Q: The target is a BON domain-containing protein from Actinomycetes.

Target sequence: MGGIVSRADLLKVFLRPDDDLAAEIRGEVVDRLFPVSHRGVKVDVTHGVATLTGSVRDTQLIPVATRLSQAVEGVVSVNCHLEGMPST

Starting antibody Fv: VH: EVQLVQSGAEVKKPGESLKISCKGSGYEFELRGTSWVRQMPGKGLEWMGFIRPIFSEINYAPSFQGQVTISADKSISTAYLQWSSLKASDTAMYYCARSMGLTPKSPFASWGQGTLVTVSS VL: DIQMTQSPSSLSASVGDRVTITCRASQSISNKLAWYQQKPGKAPKLLIYAASILASGVPSRFSGSGSGTDFTLTISSLQPEDFATYYCQQGEGVPPTFGQGTKVEIK

Folding the sequences together gives this model.
């Protein structure tokens, strides 16, 4: 079998897909840590670089969200732009 | 580097208790969690359960629920698998493993060396 | 629980042979399938994840394909160090479950 491997096939072999990384960060980090405010948080992953934006109530959990996102295998770096909601 | 180092082989009698350990290093132990996998002599692999310390999260496979206790001491990055009363059918190799991702559904990227438990009458 | 069935249970092959092992899930698992190699007395080693992505340090003679329910592990040219037992594992549901294994032996 000396078939030619397509360019799309080669790309699939080398990287954990960004959509898989984003889904894991959404489900295992954002939704777990911020169950009340999770709808106000956006997760974007491009070439393994995760960016979290939005507002959360429990600001003390923002460093934890960064650490958990970094712990996902295949994530290259995390840009955490989460900020606090006005407190009562 | 990621490493999982398990406690040594055990030879026990039926009815005795046992607690084996798995020490993780080179990663965020409390965040990643640890799975336990049984391999009976000459048989395949069976996922027993999972612990992730940060959420106090423990999950068991249905066939192992109530049969073993999974615990951890996050201060020393160590997970435990424990029997209150061993049976001869508990004779097996026991592995700990770290998932690639944060859940036990993710592939197991790193494995401990295994702990052989022999329970003989 | 999602059941994983491997074929064949064992096979005999010579160095240089092309080897194909299949794995079938009892329901769709998308691409959430991993392959492991295990040698006697050793822990399993991850070879392939997401059905087709090689784990770090795995030789390119290993490849995976498939989606949904039917998956294939291929070794393009069997080497002496490849004689081992191979397991598939689904990552769609909890508990994660393994196939029963395929032993690859020297012919």
């Amino acid at each position: 079998m000396g078939g030619i491997v397509s360019r799309a096939d080669l790309l699939k072999v080398f990287l954990r897909p960004d959509d898989d990384l984003a889904a894991e960060i959404r489900g295992e980090v954002v939704d777990r840590l911020f169950p009340v405010s999770h709808r106000g948080v956006k997760v974007d992953v491009t070439h393994g670089v995760a960016t979290l934006t939005g507002s959360v109530r429990d600001t003390q959990l923002i460093p934890v969200a960064t650490r958990l996102s970094q712990a996902v295998e295949g994530v290259v770096s995390v840009n955490c732009h989460l900020e606090g909601m006005p407190s009562t | 580097e990621v490493q999982l180092v398990q406690s040594g082989a055990e030879v026990k009698k039926p009815g005795e208790s046992l607690k084996i350990s798995c020490k993780g290093s080179g990663y965020e132990f409390e965040l990643r969690g640890t799975s336990w996998v049984r391999q009976m002599p000459g048989k395949g692999l069976e996922w027993m359960g999972f612990i992730r310390p940060i959420f106090s999260e423990i999950n068991y496979a249905p066939s192992f629920q109530g049969q073993v206790t999974i615990s951890a001491d996050k201060s020393i990055s160590t997970a435990y698998l424990q029997w209150s009363s061993l049976k001869a059918s508990d004779t097996a190799m026991y592995y700990c493993a770290r998932s690639m991702g944060l859940t036990p559904k993710s592939p197991f990227a790193s494995w401990g060396q295994g702990t052989l438990v022999t329970v003989s009458s | 629980d999602i059941q994983m069935t491997q074929s064949p249970s064992s096979l005999s092959a010579s160095v240089g042979d092309r080897v194909t092992i299949t794995c079938r899930a009892s329901q769709s698992i998308s691409n959430k399938l991993a392959w492991y190699q295990q040698k006697p007395g050793k822990a399993p080693k991850l070879l392939i994840y997401a059905a087709s992505i090689l784990a770090s340090g795995v030789p390119s003679r290993f490849s995976g394909s498939g989606s949904g329910t039917d998956f294939t592990l291929t070794i393009s040219s069997l080497q002496p160090e490849d004689f081992a037992t191979y397991y598939c594992q689904q990552g769609e549901g909890v508990p994660p479950t393994f196939g029963q294994g395929t032993k690859v032996e020297i012919k």

A: All structures and binding outcomes here are computed predictions, not measurements.

Q: Numbering sequentially along each chain, what does heavy-chain Leu31Gln do in CDR-H1?

A: It is predicted to weaken binding. The leucine rests against target Arg67 and Leu68, while the glutamine variant cannot be placed reliably. A polar amide probably suits that patch less well than a hydrocarbon side chain.

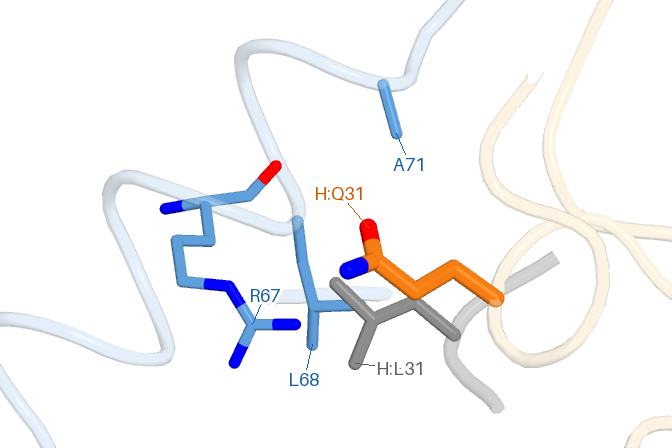
Heavy-chain Leu31Gln near target Arg67, Leu68 and Ala71, with the old side chain gray, the new one orange and target residues blue. In every panel, a dashed line is a polar contact in that particular model; the text goes by what most predictions agree on, which may be fewer bonds.

Q: And heavy-chain Arg52Gly, in CDR-H2?

A: This is a poorer predicted binder. The arginine forms a salt bridge with target Glu28, though it lies near the like charge of target Arg32. With glycine the pose is uncertain; removing the whole side chain may leave a gap or loosen the loop.

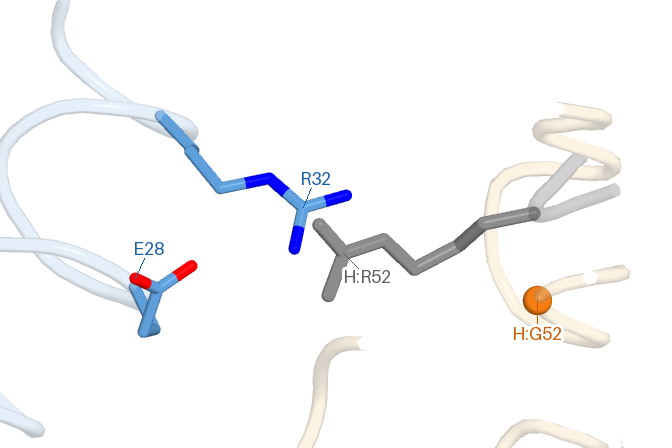
Heavy-chain Arg52Gly beside target Glu28 and Arg32.

Q: What about heavy-chain Arg32Ser, in CDR-H1?

A: Predicted binding is about the same, so the template stays. The arginine lies against target Ala71, hydrogen-bonds to its backbone and pairs with target Glu73. Serine makes no lasting contact, which suggests those interactions add little overall.

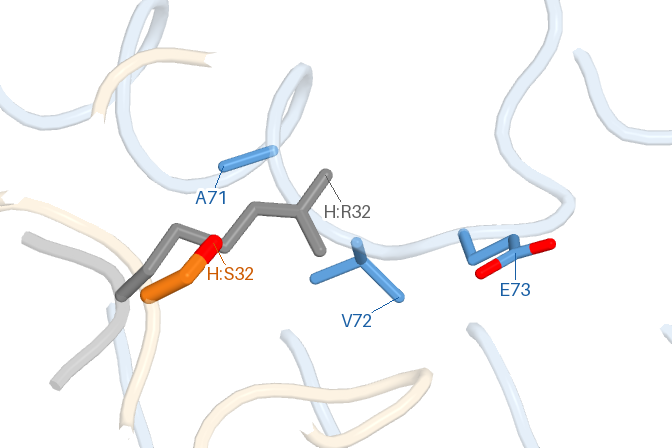
Heavy-chain Arg32Ser with target Ala71, Val72 and Glu73.

Q: How does heavy-chain Glu30Ala + Arg52Tyr + Leu102Asn fare?

A: It is predicted to bind worse. In the template, heavy-chain Glu30 pairs with target Arg67, and heavy-chain Arg52 with target Glu28. Heavy-chain Leu102, in CDR-H3, nestles against target Glu28, Leu68 and Val72 while its backbone hydrogen-bonds to target Glu24. The variant has no dependable pose, and no single swap can be blamed.

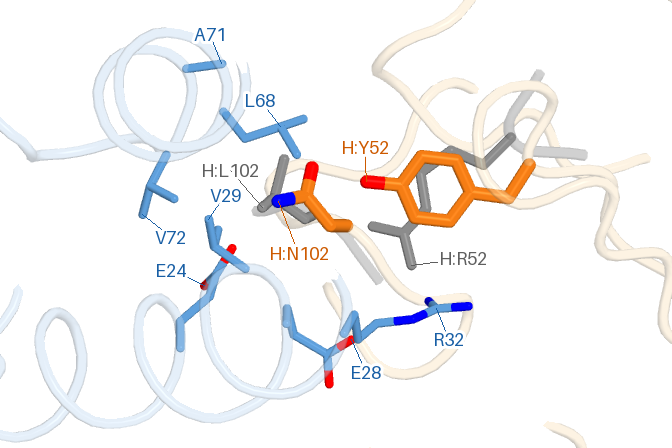
Heavy-chain Leu102Asn + Arg52Tyr among target Glu24, Glu28, Arg32, Leu68 and Val72.

Q: What of heavy-chain Arg52Tyr + light-chain Ile53Arg + light-chain Pro96Leu?

A: Predicted binding is far stronger, and this becomes the template. In CDR-L2, light-chain Ile53 only grazes target Leu15 and Pro17, whereas arginine forms a salt bridge with target Asp20. Heavy-chain Tyr52 just brushes target Leu68, giving up both the pairing with target Glu28 and the like-charge encounter with target Arg32. Light-chain position 96, in CDR-L3, has no stable contact either way.

The pose also shifts. Heavy-chain Leu31 gains contact with target Ala71, while target Glu73 loses its salt bridges to heavy-chain Arg32 and Arg98 and its backbone hydrogen bond to heavy-chain Met100. Better charge matching may explain the gain, but this step isolates none of the swaps.

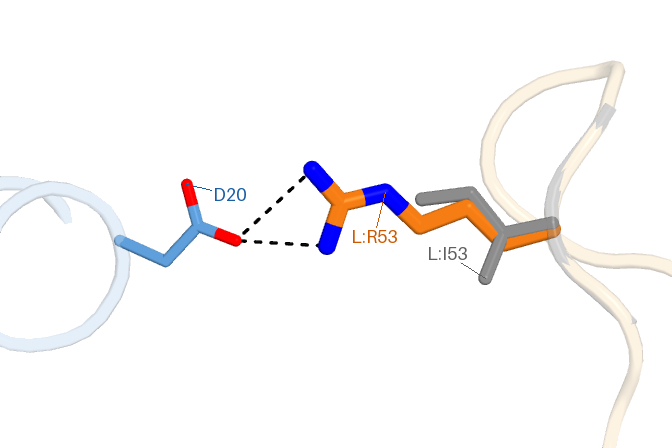
Light-chain Ile53Arg near target Asp20, with the old binder laid onto the new pose.

Q: On that template, what does light-chain Ala55Leu do in CDR-L2?

A: It leaves predicted binding essentially unchanged and is not kept. The pose moves, but neither side chain steadily engages the target.

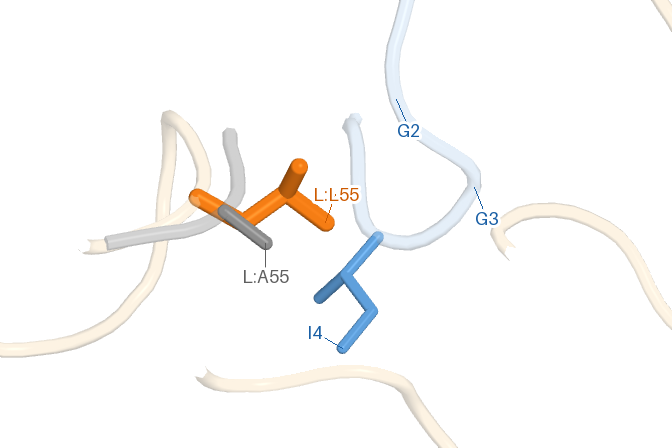
Light-chain Ala55Leu with target Gly2, Gly3 and Ile4, the old binder laid onto the new pose.

Q: And heavy-chain Leu31Tyr?

A: That is a far poorer predicted binder. Leucine fits against target Arg67, Leu68 and Ala71, and no reliable pose emerges with tyrosine. Its ring and hydroxyl may be too bulky and polar for this spot.

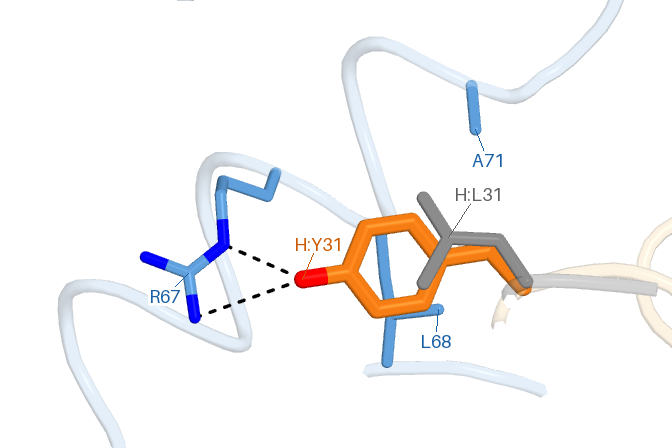
Heavy-chain Leu31Tyr beside target Arg67, Leu68 and Ala71.

Q: What happens with heavy-chain Gly101Thr, in CDR-H3?

A: The swap is predicted to strengthen binding and joins the template. Glycine hardly reaches target Glu24, whereas threonine settles against it. The small branched side chain plausibly fills spare room, and may also steady the loop.

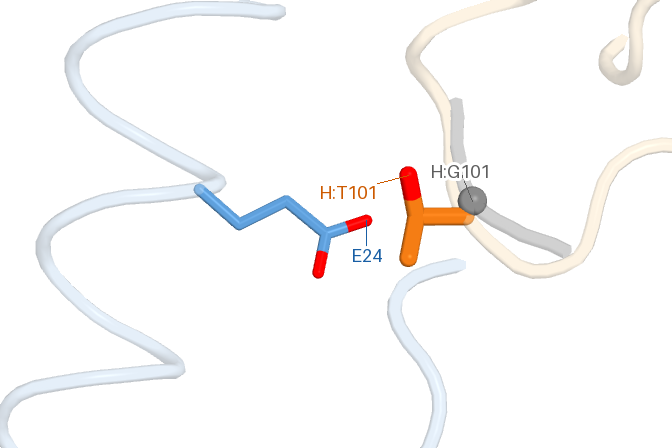
Heavy-chain Gly101Thr next to target Glu24.

Q: How about heavy-chain Phe55Val, in CDR-H2?

A: Predicted binding is much weaker. The phenylalanine lies across target Arg32, Leu33 and Leu68, while the valine variant's placement is uncertain. Valine is also hydrophobic, but probably too short to span that surface.

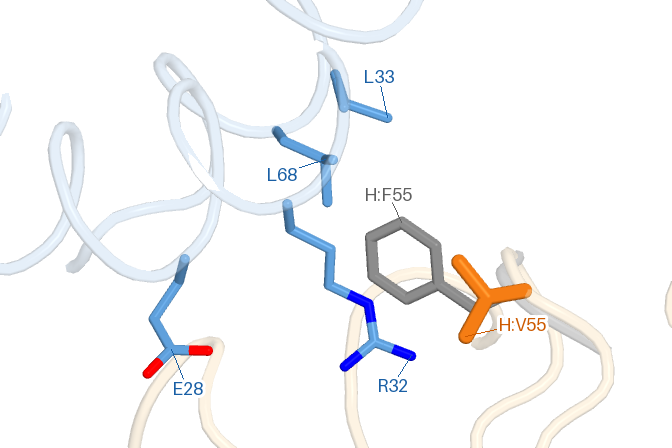
Heavy-chain Phe55Val laid onto the earlier pose, with target Glu28, Arg32, Leu33 and Leu68.

Q: What does heavy-chain Leu31Phe give?

A: A design predicted to bind worse. Phenylalanine meets target Arg67, Leu68 and Ala71 as leucine does, but heavy-chain Phe55 loses its contact with target Leu68. The larger residue may disturb its neighbor's fit, so preserving a position's own contacts is not always enough.

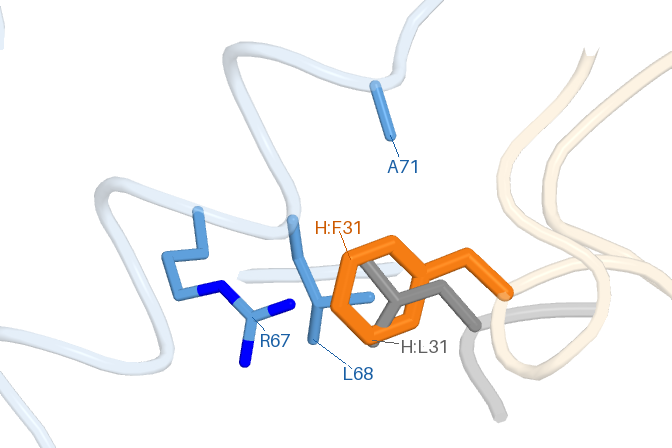
Heavy-chain Leu31Phe with target Arg67, Leu68 and Ala71.

Q: And heavy-chain Leu31Trp + Thr101Asp + Thr103Gln?

A: Together they are predicted to weaken binding sharply. In the template, the leucine contacts target Arg67, Leu68 and Ala71, and the two CDR-H3 threonines touch target Glu24 and Glu28 respectively. The variant finds no trustworthy pose. Tryptophan may crowd its site and aspartate may repel target Glu24, but this step cannot separate the effects.

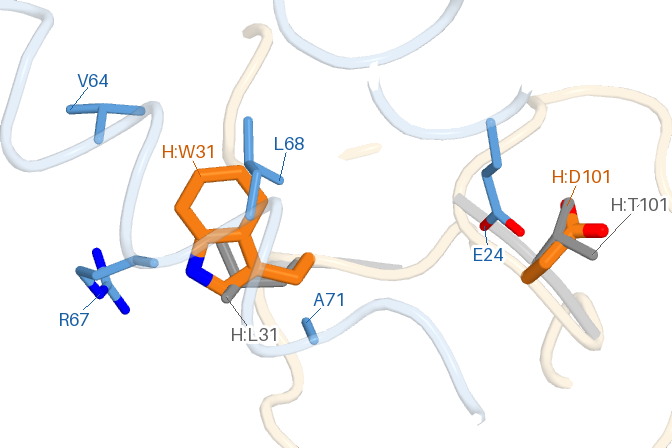
Heavy-chain Leu31Trp + Thr101Asp laid onto the earlier pose, with target Glu24, Val64, Arg67, Leu68 and Ala71.

Q: What about heavy-chain Thr103Ser?

A: It yields a better predicted binder, which becomes the template. Both residues sit against target Glu28, so the contacts do not explain the gain. Shedding a methyl group while keeping the hydroxyl might ease the fit.

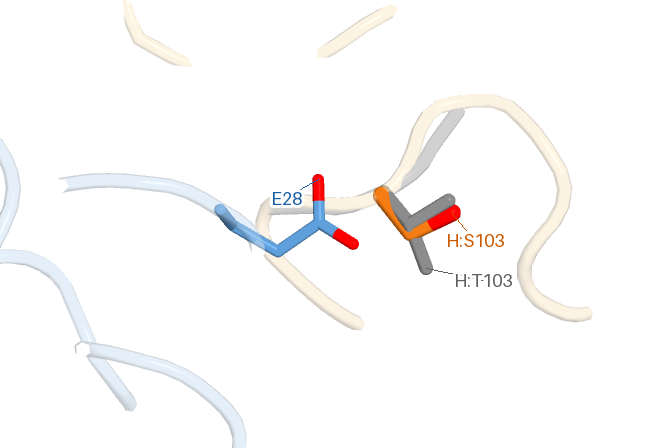
Heavy-chain Thr103Ser beside target Glu28.

Q: How does heavy-chain Leu31Asn compare?

A: Predicted binding is weaker. Asparagine keeps the contact with target Leu68 but loses those with target Arg67 and Ala71. Heavy-chain Ile54 now reaches target Leu68, apparently without making up the difference. As with glutamine, an amide seems a poor substitute for leucine's nonpolar surface.

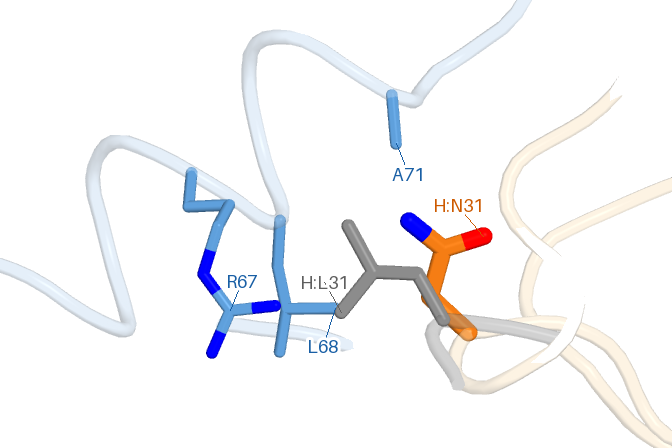
Heavy-chain Leu31Asn near target Arg67, Leu68 and Ala71.

Q: What comes of heavy-chain Arg32Pro?

A: The variant is predicted to bind far worse. The template's arginine hydrogen-bonds to the backbone of target Ala71, and with proline the complex has no clear pose. Since serine is tolerated here in the starting design, the likelier cause is proline's constraint on the loop backbone rather than the loss of arginine.

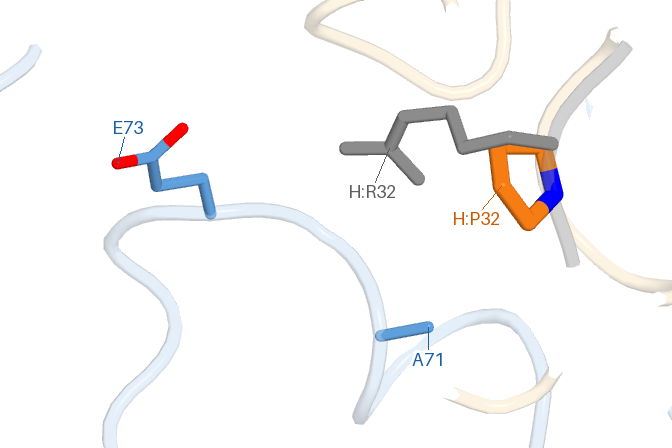
Heavy-chain Arg32Pro with target Ala71 and Glu73.

Q: And heavy-chain Leu31Lys?

A: It is predicted to weaken binding greatly. Lysine still touches target Leu68 and Ala71 but no longer target Arg67, which also loses its salt bridge to heavy-chain Glu30. Repulsion between lysine and that arginine is a plausible cause. New contacts, of heavy-chain Tyr52 with target Arg32 and heavy-chain Leu102 with target Glu24, do not compensate.

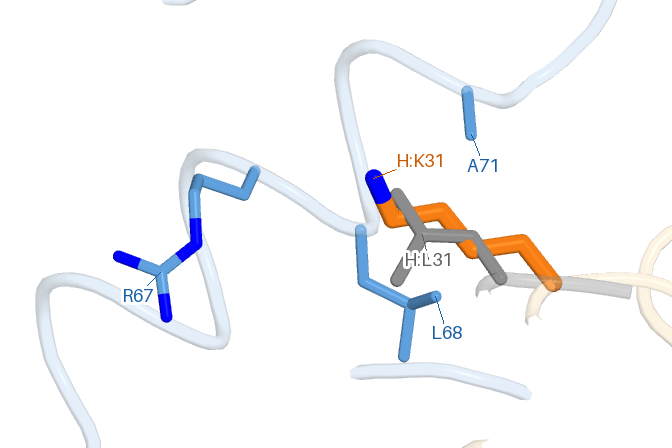
Heavy-chain Leu31Lys beside target Arg67, Leu68 and Ala71.

Q: What does light-chain Ser56His do in CDR-L2?

A: Predicted binding hardly changes, and the template stands. Neither serine nor histidine holds a persistent contact with the target.

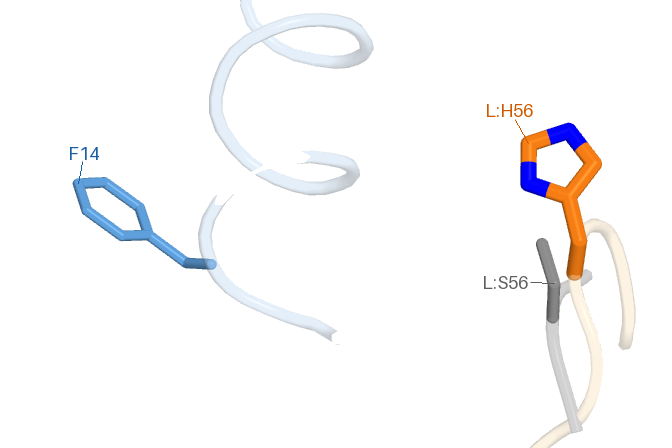
Light-chain Ser56His with target Phe14.

Q: Which design comes out best overall?

A: The one carrying heavy-chain Arg52Tyr + Gly101Thr + Thr103Ser and light-chain Ile53Arg + Pro96Leu. It is a far better predicted binder than the start, and its interface is modelled with confidence.

Its sequence: VH: EVQLVQSGAEVKKPGESLKISCKGSGYEFELRGTSWVRQMPGKGLEWMGFIYPIFSEINYAPSFQGQVTISADKSISTAYLQWSSLKASDTAMYYCARSMTLSPKSPFASWGQGTLVTVSS VL: DIQMTQSPSSLSASVGDRVTITCRASQSISNKLAWYQQKPGKAPKLLIYAASRLASGVPSRFSGSGSGTDFTLTISSLQPEDFATYYCQQGEGVPLTFGQGTKVEIK

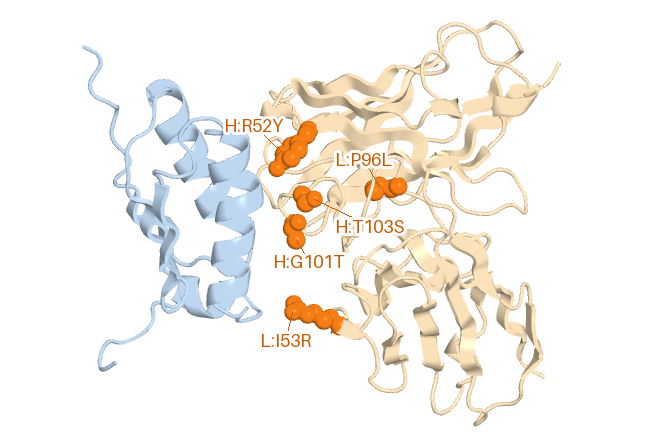
The whole final complex, with the target pale blue, the binder pale orange and side chains that differ from the start as orange spheres.

Q: So what does this target want from a binder?

A: The predictions favor a hydrophobic center on a mostly helical site, bordered by complementary charges. Heavy-chain Leu31, Phe55 and Leu102 converge on target Leu68. Leucine outdoes every alternative tried at heavy-chain position 31, and the aromatic ring at 55 does much better than valine. Around them, heavy-chain Glu30 and Glu57 pair with target Arg67 and Arg32 respectively, and light-chain Arg53 with target Asp20, though none of these pairs is tested alone. In CDR-H3, small hydroxyl-bearing residues are favored: heavy-chain Thr101 against target Glu24 and heavy-chain Ser103 against target Glu28.

On the heavy chain, the predictions argue against amide, positively charged or aromatic residues at 31, proline at 32, glycine at 52 and a short side chain at 55. They show little to gain from the swaps tried at light-chain 55 and 56, and no need to preserve salt bridges to target Glu73.